Engineer: The target is a cyclic nucleotide-binding domain-containing protein from Verrucomicrobiae: MSRLLELAGDAPEIHFAPGEVLIEEGVPFPDLYILKEGEVEIRRDMLSIGKISKKGSAIGEMSALLGIAPTATAIALTPCTFAVVKNASAFVCDNHEVTLEIARNLAHRLSWMTRTYVEQIYDDI

The starting nanobody, numbered sequentially along its chain, is: QVQLVESGGSLVQPGGSLRLSCAASGRTFSIYTMGWFRQAPGKEREFVAAINLNGGRTNYADSAKGRFTLSRDNTKNTVYLQMNSLKPDDTAVYYCAANEYRGIASSAELIDYWGQGTQVTVSS

A model of the two together, with the target as the first chain:
Amino acid sequence: MSRLLELAGDAPEIHFAPGEVLIEEGVPFPDLYILKEGEVEIRRDMLSIGKISKKGSAIGEMSALLGIAPTATAIALTPCTFAVVKNASAFVCDNHEVTLEIARNLAHRLSWMTRTYVEQIYDDI
Amino acid sequence: QVQLVESGGSLVQPGGSLRLSCAASGRTFSIYTMGWFRQAPGKEREFVAAINLNGGRTNYADSAKGRFTLSRDNTKNTVYLQMNSLKPDDTAVYYCAANEYRGIASSAELIDYWGQGTQVTVSS
Repeated sequence: MSRLLELAGDAPEIHFAPGEVLIEEGVPFPDLYILKEGEVEIRRDMLSIGKISKKGSAIGEMSALLGIAPTATAIALTPCTFAVVKNASAFVCDNHEVTLEIARNLAHRLSWMTRTYVEQIYDDI
Repeated sequence: QVQLVESGGSLVQPGGSLRLSCAASGRTFSIYTMGWFRQAPGKEREFVAAINLNGGRTNYADSAKGRFTLSRDNTKNTVYLQMNSLKPDDTAVYYCAANEYRGIASSAELIDYWGQGTQVTVSS
């Protein structure tokens, strides 16, 4: 079980069918989704900018950390199940173990994106 | 705020049919996912059915599939639960439920607004 799902405890579940929108760019979303099953596409300005499928991935953590509305839209690509944590700001910011786990996940994503970007630059030269 | 008022609860014979209605008042009805939960004496409140914002997707508990049909009329701010082939196990207080999540929630913990309930009794 992922560490973030363990920290969420017995949080209730919510379900999405393929094509349903989880969060919408620019629309406030005060809660946090933690992926239990399924695959999600991330879009900005109708452009696909990534996919999320790893169990325990957080959706909405950037809004909780930065205090802003979502900067991207999340859409279910498959049937999805999420744990729902109400008041994402309190969960992410006031619980040191949660904050650390979120930070580790973001660092991993940045490292992957940085490596991919550098490889693309060298390949294009 | 939204207020939910259920109606249509009654005493019916096994195999009978009943239609429950839930009228919503207050804020714009079309922004809520709507549904029904029920609670039998001594049991936890359990999910029955939910319908999304525009009525295009419904979800039913296994105990309701094939027998119950949920619909909504956004022009009348009302949801309807048509219950057919009623069984004694369907005896419960039925609660109208609403929430602002876009997905379908089967947990009472995710419901933002509840009605007062309407009693359905299936005599044995």

Analyst: All structures and binding effects here are computed rather than measured.

Engineer: Is G55S, in the binder's CDR2, harmful or helpful?

Analyst: Harmful, the predictions say. Gly55 has no steady contact with the target, and with serine the complex cannot be placed reliably. The contacts don't explain this, though the loop may need glycine's backbone freedom.

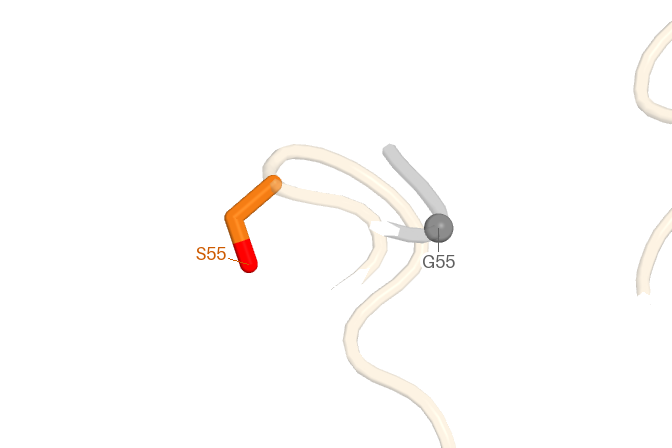
G55S overlaid on the earlier pose, with the old side chain gray and the new orange; target residues would be blue, but none is near enough to draw. These views use one predicted model apiece and draw its polar contacts as dashes; some don't hold up in repeat predictions, and the text doesn't count them.

Engineer: Should Y101G, in CDR3, go into the affinity-maturation round?

Analyst: No; it is predicted to undermine binding. Tyr101 rests against the target's Ile14 and Val84 and hydrogen-bonds to its Asp31. Glycine has no side chain to do either job, which probably explains why no convincing pose emerges.

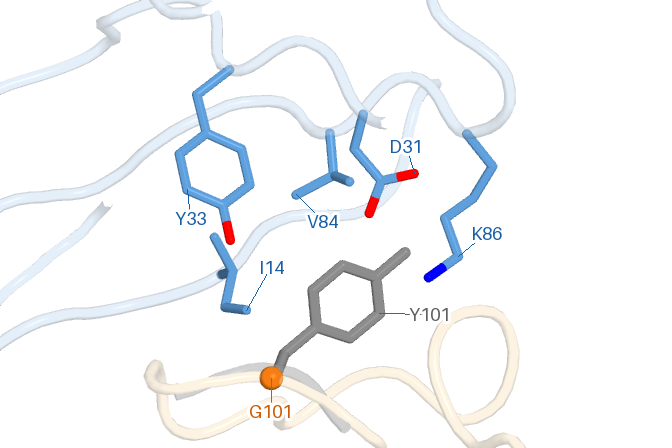
Y101G beside target residues Ile14, Asp31 and Val84.

Engineer: Is binding preserved, improved or reduced following L110I in CDR3?

Analyst: Reduced, in the model. Leu110 makes hydrophobic contact with the target's Pro12 and Val84, whereas the isoleucine variant docks uncertainly. Isoleucine is the same size but branches nearer the backbone, so shape seems to matter.

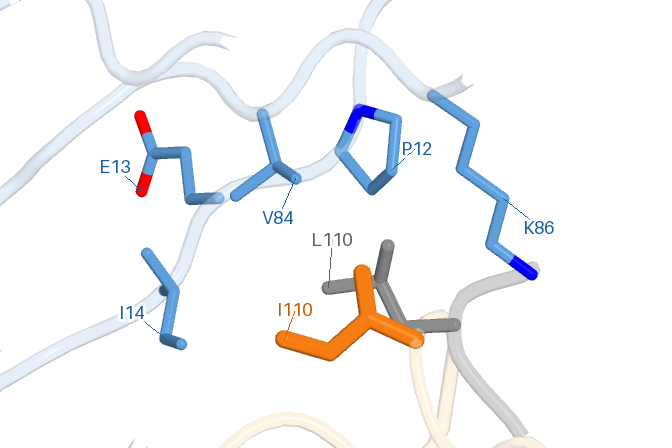
L110I with the target's Pro12 and Val84.

Engineer: Does binding get worse or better with L110F?

Analyst: Worse, by prediction. No dependable pose remains, and the flat, rigid ring may fit poorly where leucine meets the target's Pro12 and Val84.

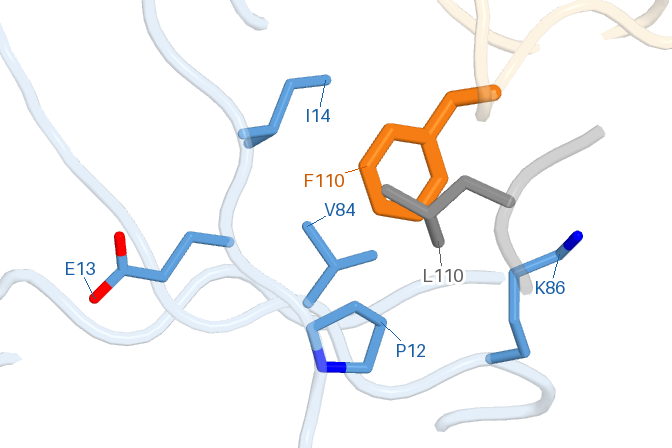
L110F near target residues Pro12, Ile14 and Val84.

Engineer: Characterise the effect of Y101V.

Analyst: Unfavourable: computed binding suffers, and the pose is uncertain. Valine is hydrophobic, but it cannot replace tyrosine's hydrogen bond to the target's Asp31 and may be too short to reach Ile14.

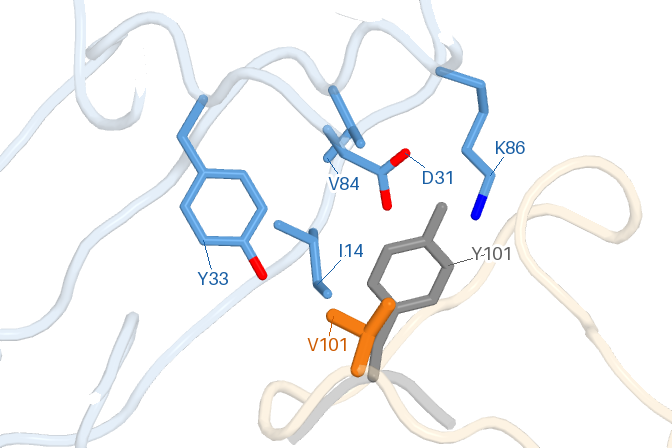
Y101V with the target's Ile14, Asp31 and Val84.

Engineer: Does Y101W harm or help?

Analyst: It is expected to harm binding, and the model finds no settled arrangement. Tryptophan can donate a hydrogen bond, but its bulkier ring may not present that donor to the target's Asp31 as tyrosine does.

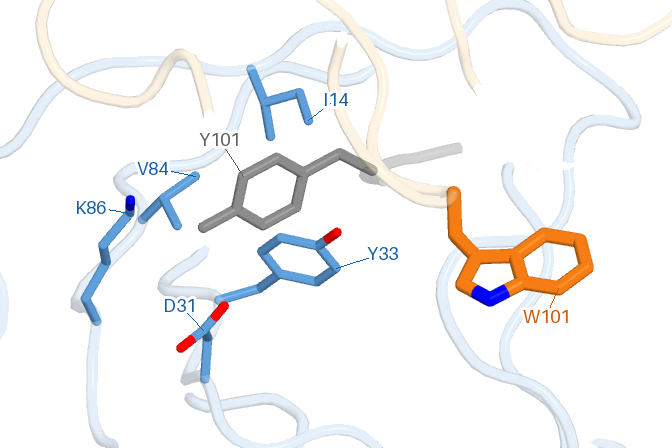
Y101W overlaid on the earlier pose, near target residues Ile14, Asp31 and Tyr33.

Engineer: Does S107V, in CDR3, belong in affinity maturation?

Analyst: No; modelled binding weakens. Ser107 only grazes the target's Pro12, yet valine leaves the docking in doubt. So light a contact explains little; perhaps the loop needs something small or polar here.

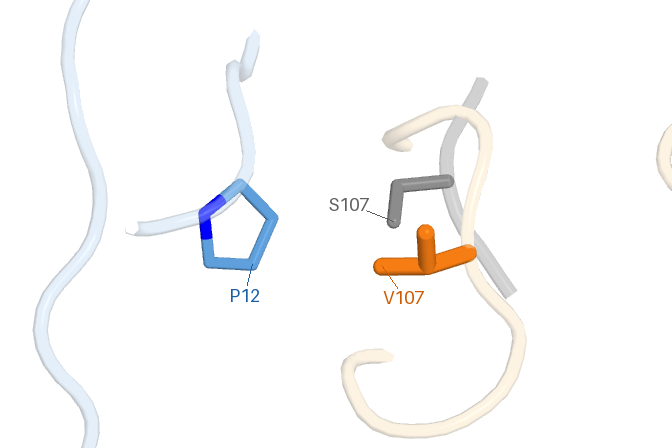
S107V next to the target's Pro12.

Engineer: Does L110W preserve, improve or reduce binding?

Analyst: It reduces predicted binding and gives no trustworthy pose. Tryptophan is probably too bulky for leucine's place against the target's Pro12 and Val84. The starting design is still the running best.

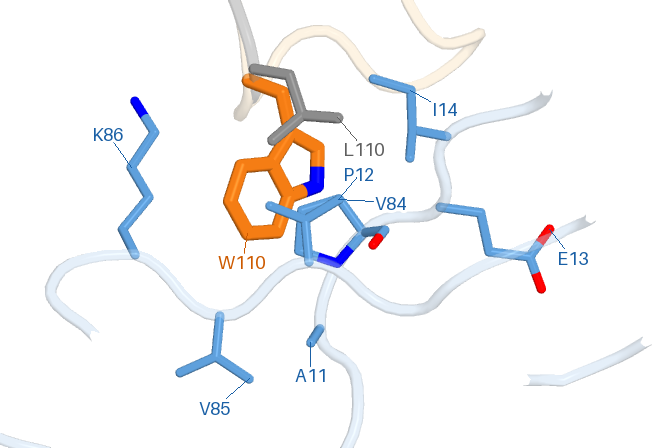
L110W overlaid on the earlier pose, among target residues Pro12, Ile14, Val84 and Lys86.

Engineer: Is binding worse or better with Y101R?

Analyst: Much better, the model predicts, and this variant becomes the running best. Arginine keeps tyrosine's contact with the target's Ile14, gives up Val84, and turns the hydrogen bond to Asp31 into a salt bridge. Its long stem can lie on a hydrophobic surface while its positive tip meets the carboxylate, a combination that glycine, valine and tryptophan lack and that likely explains the gain.

Elsewhere, the binder's Glu109 gains a backbone hydrogen bond to the target's Lys86, and Leu110 now leans on that lysine too. The binder's Arg57 loses its packing against the target's Glu20.

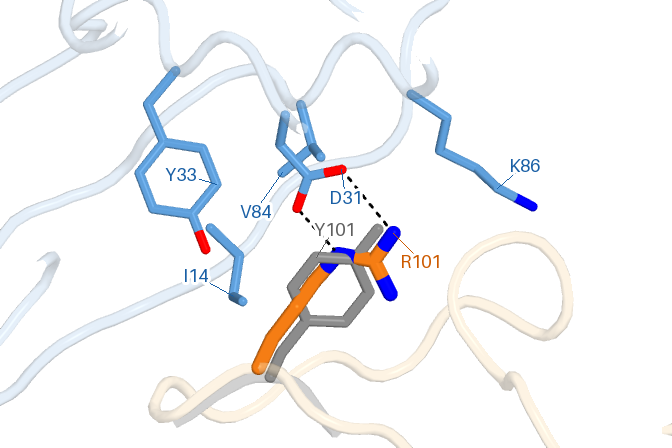
Y101R with target residues Ile14, Asp31, Val84 and Lys86.

Engineer: With Y101R carried forward, characterise the effect of N52H in CDR2.

Analyst: Favourable: predicted binding improves, so the running best now carries Y101R+N52H. Asn52 hydrogen-bonds to the target's Glu20, while histidine packs against it instead. The ring may cover the glutamate's side chain well enough to outweigh the lost bond, though the contacts alone don't establish that.

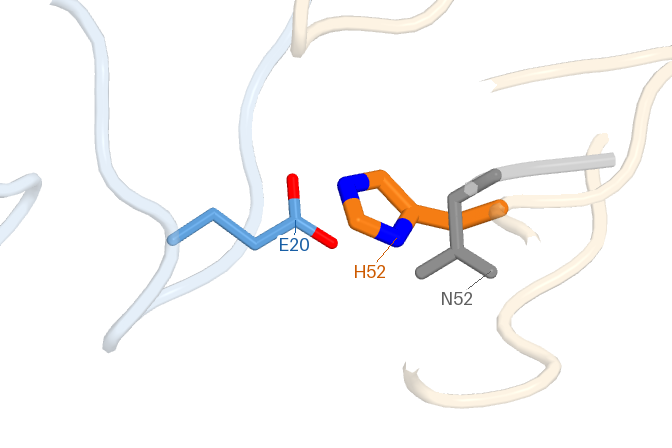
N52H beside the target's Glu20.

Engineer: On that background, is S106R in CDR3 harmful or helpful?

Analyst: Very harmful, according to the model. Ser106 just brushes the target's Glu13. Arginine lies against the target's His15 instead, and the binder's Arg57 loses the hydrogen bond it makes to the His15 backbone in the running best. The long newcomer may be disturbing a more valuable interaction than it adds.

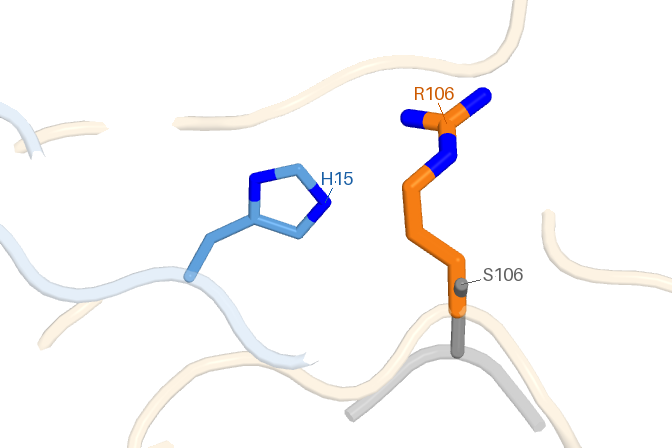
S106R next to the target's His15.

Engineer: Should R57K, in CDR2, go forward for maturation?

Analyst: No; it is predicted to undermine binding badly. Arg57 hydrogen-bonds to the backbone of the target's His15, lies along Phe16, Ala17 and Glu20, and forms a salt bridge with Glu20. Lysine keeps the charge but yields no reliable pose. Arginine's broad, flat tip, with several hydrogen-bond donors, is probably what lets it serve these partners together.

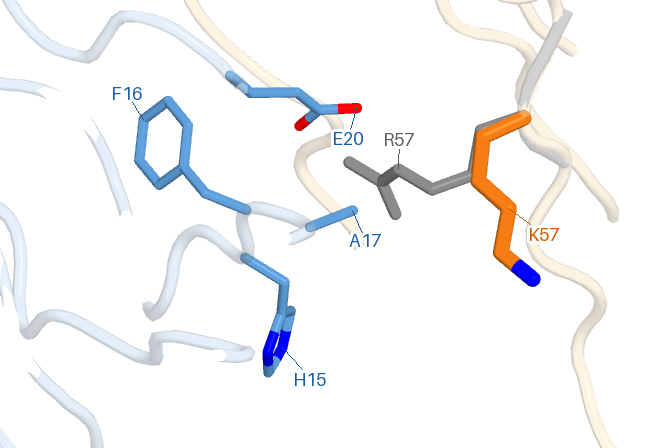
R57K overlaid on the earlier pose, with target residues His15, Phe16, Ala17 and Glu20.

Engineer: Is binding preserved, improved or reduced if G55S is added to Y101R+N52H?

Analyst: Sharply reduced, in the predictions. Gly55 still has no lasting target contact, and serine again leaves the pose unresolved. A loss on both backgrounds suggests that glycine supports the shape of CDR2.

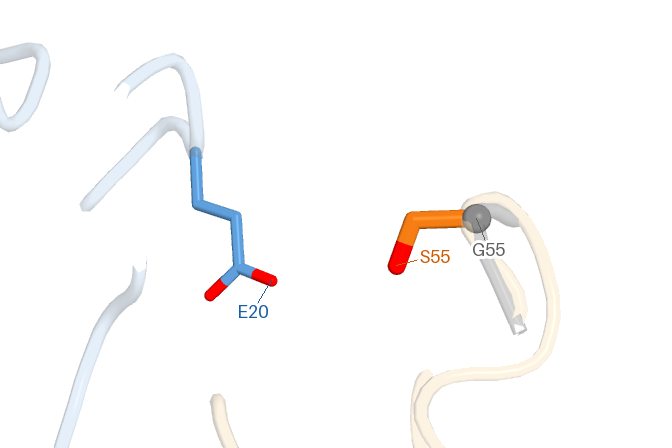
G55S overlaid on the earlier pose, near the target's Glu20.

Engineer: Does binding get worse or better with I104P in CDR3?

Analyst: Far worse, as computed, with no credible docking. Ile104 makes a backbone-to-backbone hydrogen bond with His15, in a strand of the target. Proline has no amide hydrogen and restricts the backbone, and either feature could break that pairing.

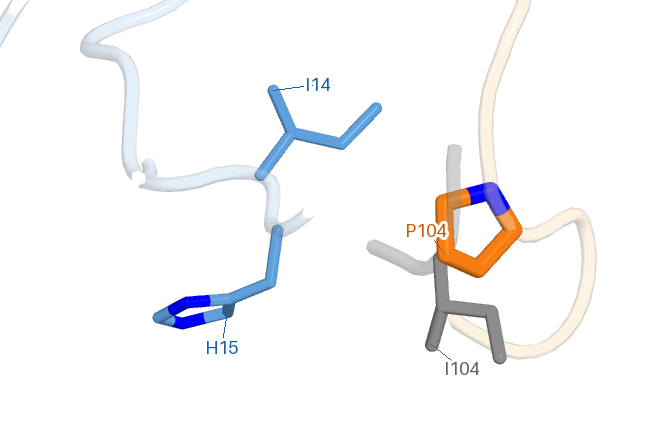
I104P beside target residues Ile14 and His15.

Engineer: Characterise the effect of R57I.

Analyst: Strongly unfavourable: predicted binding falls steeply. Isoleucine still touches the target's Ala17, but the His15 hydrogen bond, the Phe16 contact and both interactions with Glu20 are gone. Together with lysine, this suggests that neither hydrophobic contact nor charge alone is enough.

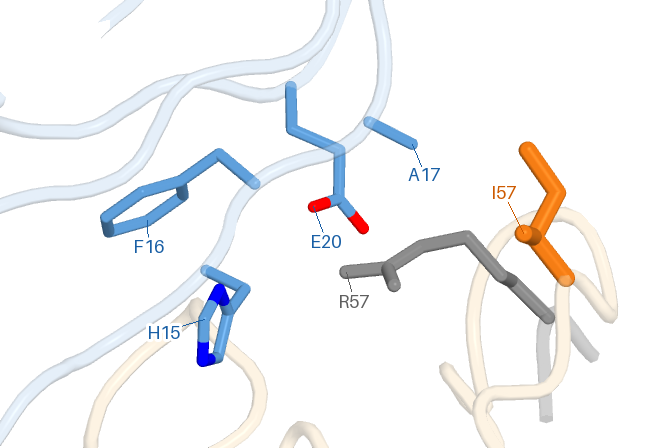
R57I with the target's His15, Phe16, Ala17 and Glu20.

Engineer: Is S107Y helpful or harmful?

Analyst: Markedly harmful, the predictions indicate. Where serine skims the target's Pro12, tyrosine presses on Pro12 and Glu13, and the binder's Ala105 gains contact with the target's Ile14. These added contacts don't account for the loss. As with valine, a larger residue may push the loop out of its preferred shape.

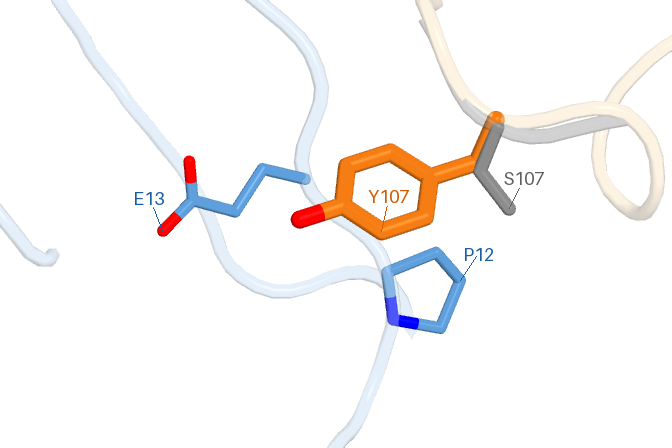
S107Y against target residues Pro12 and Glu13.

Engineer: Should L110V enter the maturation round?

Analyst: No; binding is expected to drop substantially. Valine touches the same target residues as leucine, Pro12, Val84 and Lys86, so the partners don't explain the drop. The shorter side chain may fit less snugly, in keeping with the apparent preference for leucine's shape over isoleucine and the aromatics.

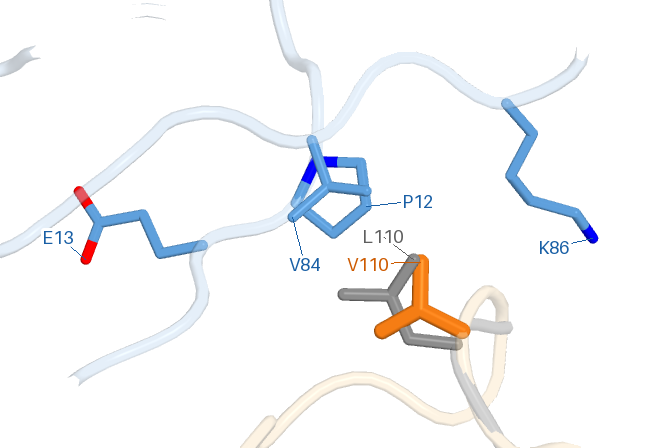
L110V with target residues Pro12, Val84 and Lys86.

Engineer: Which design comes out best overall?

Analyst: Y101R+N52H, which has a confidently modelled interface and is predicted to bind far better than the starting nanobody.

Its sequence is: QVQLVESGGSLVQPGGSLRLSCAASGRTFSIYTMGWFRQAPGKEREFVAAIHLNGGRTNYADSAKGRFTLSRDNTKNTVYLQMNSLKPDDTAVYYCAANERRGIASSAELIDYWGQGTQVTVSS

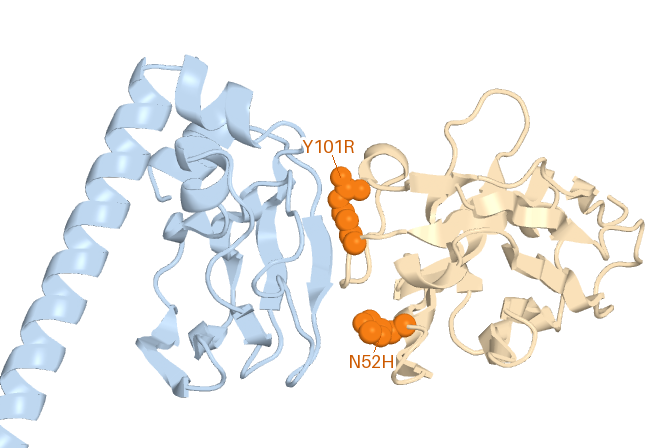
The whole final complex, with the target pale blue, the binder pale orange and the side chains of His52 and Arg101 as orange spheres.

Engineer: What does this target want from a binder?

Analyst: The predictions favour arginines facing its acidic residues. The binder's Arg101 pairs with Asp31 while resting on Ile14, and Arg57 pairs with Glu20 while holding the His15 backbone. Arg102, never substituted, pairs with the target's Glu24 and touches Val21. At binder position 52, histidine is preferred to asparagine against Glu20.

They also favour leucine at binder position 110, against the target's Pro12, Val84 and Lys86, with the neighbouring Glu109 contacting Pro12 and Lys86. Position 104 appears to need a backbone able to pair with the target's His15, so avoid proline there.

The predictions argue against replacing Arg57, even with lysine, against reshaping Leu110, and against glycine, valine or tryptophan at 101. They also discourage enlarging the binder's Gly55, Ser106 or Ser107: these make little or no target contact, yet every larger residue tried there lowers predicted binding.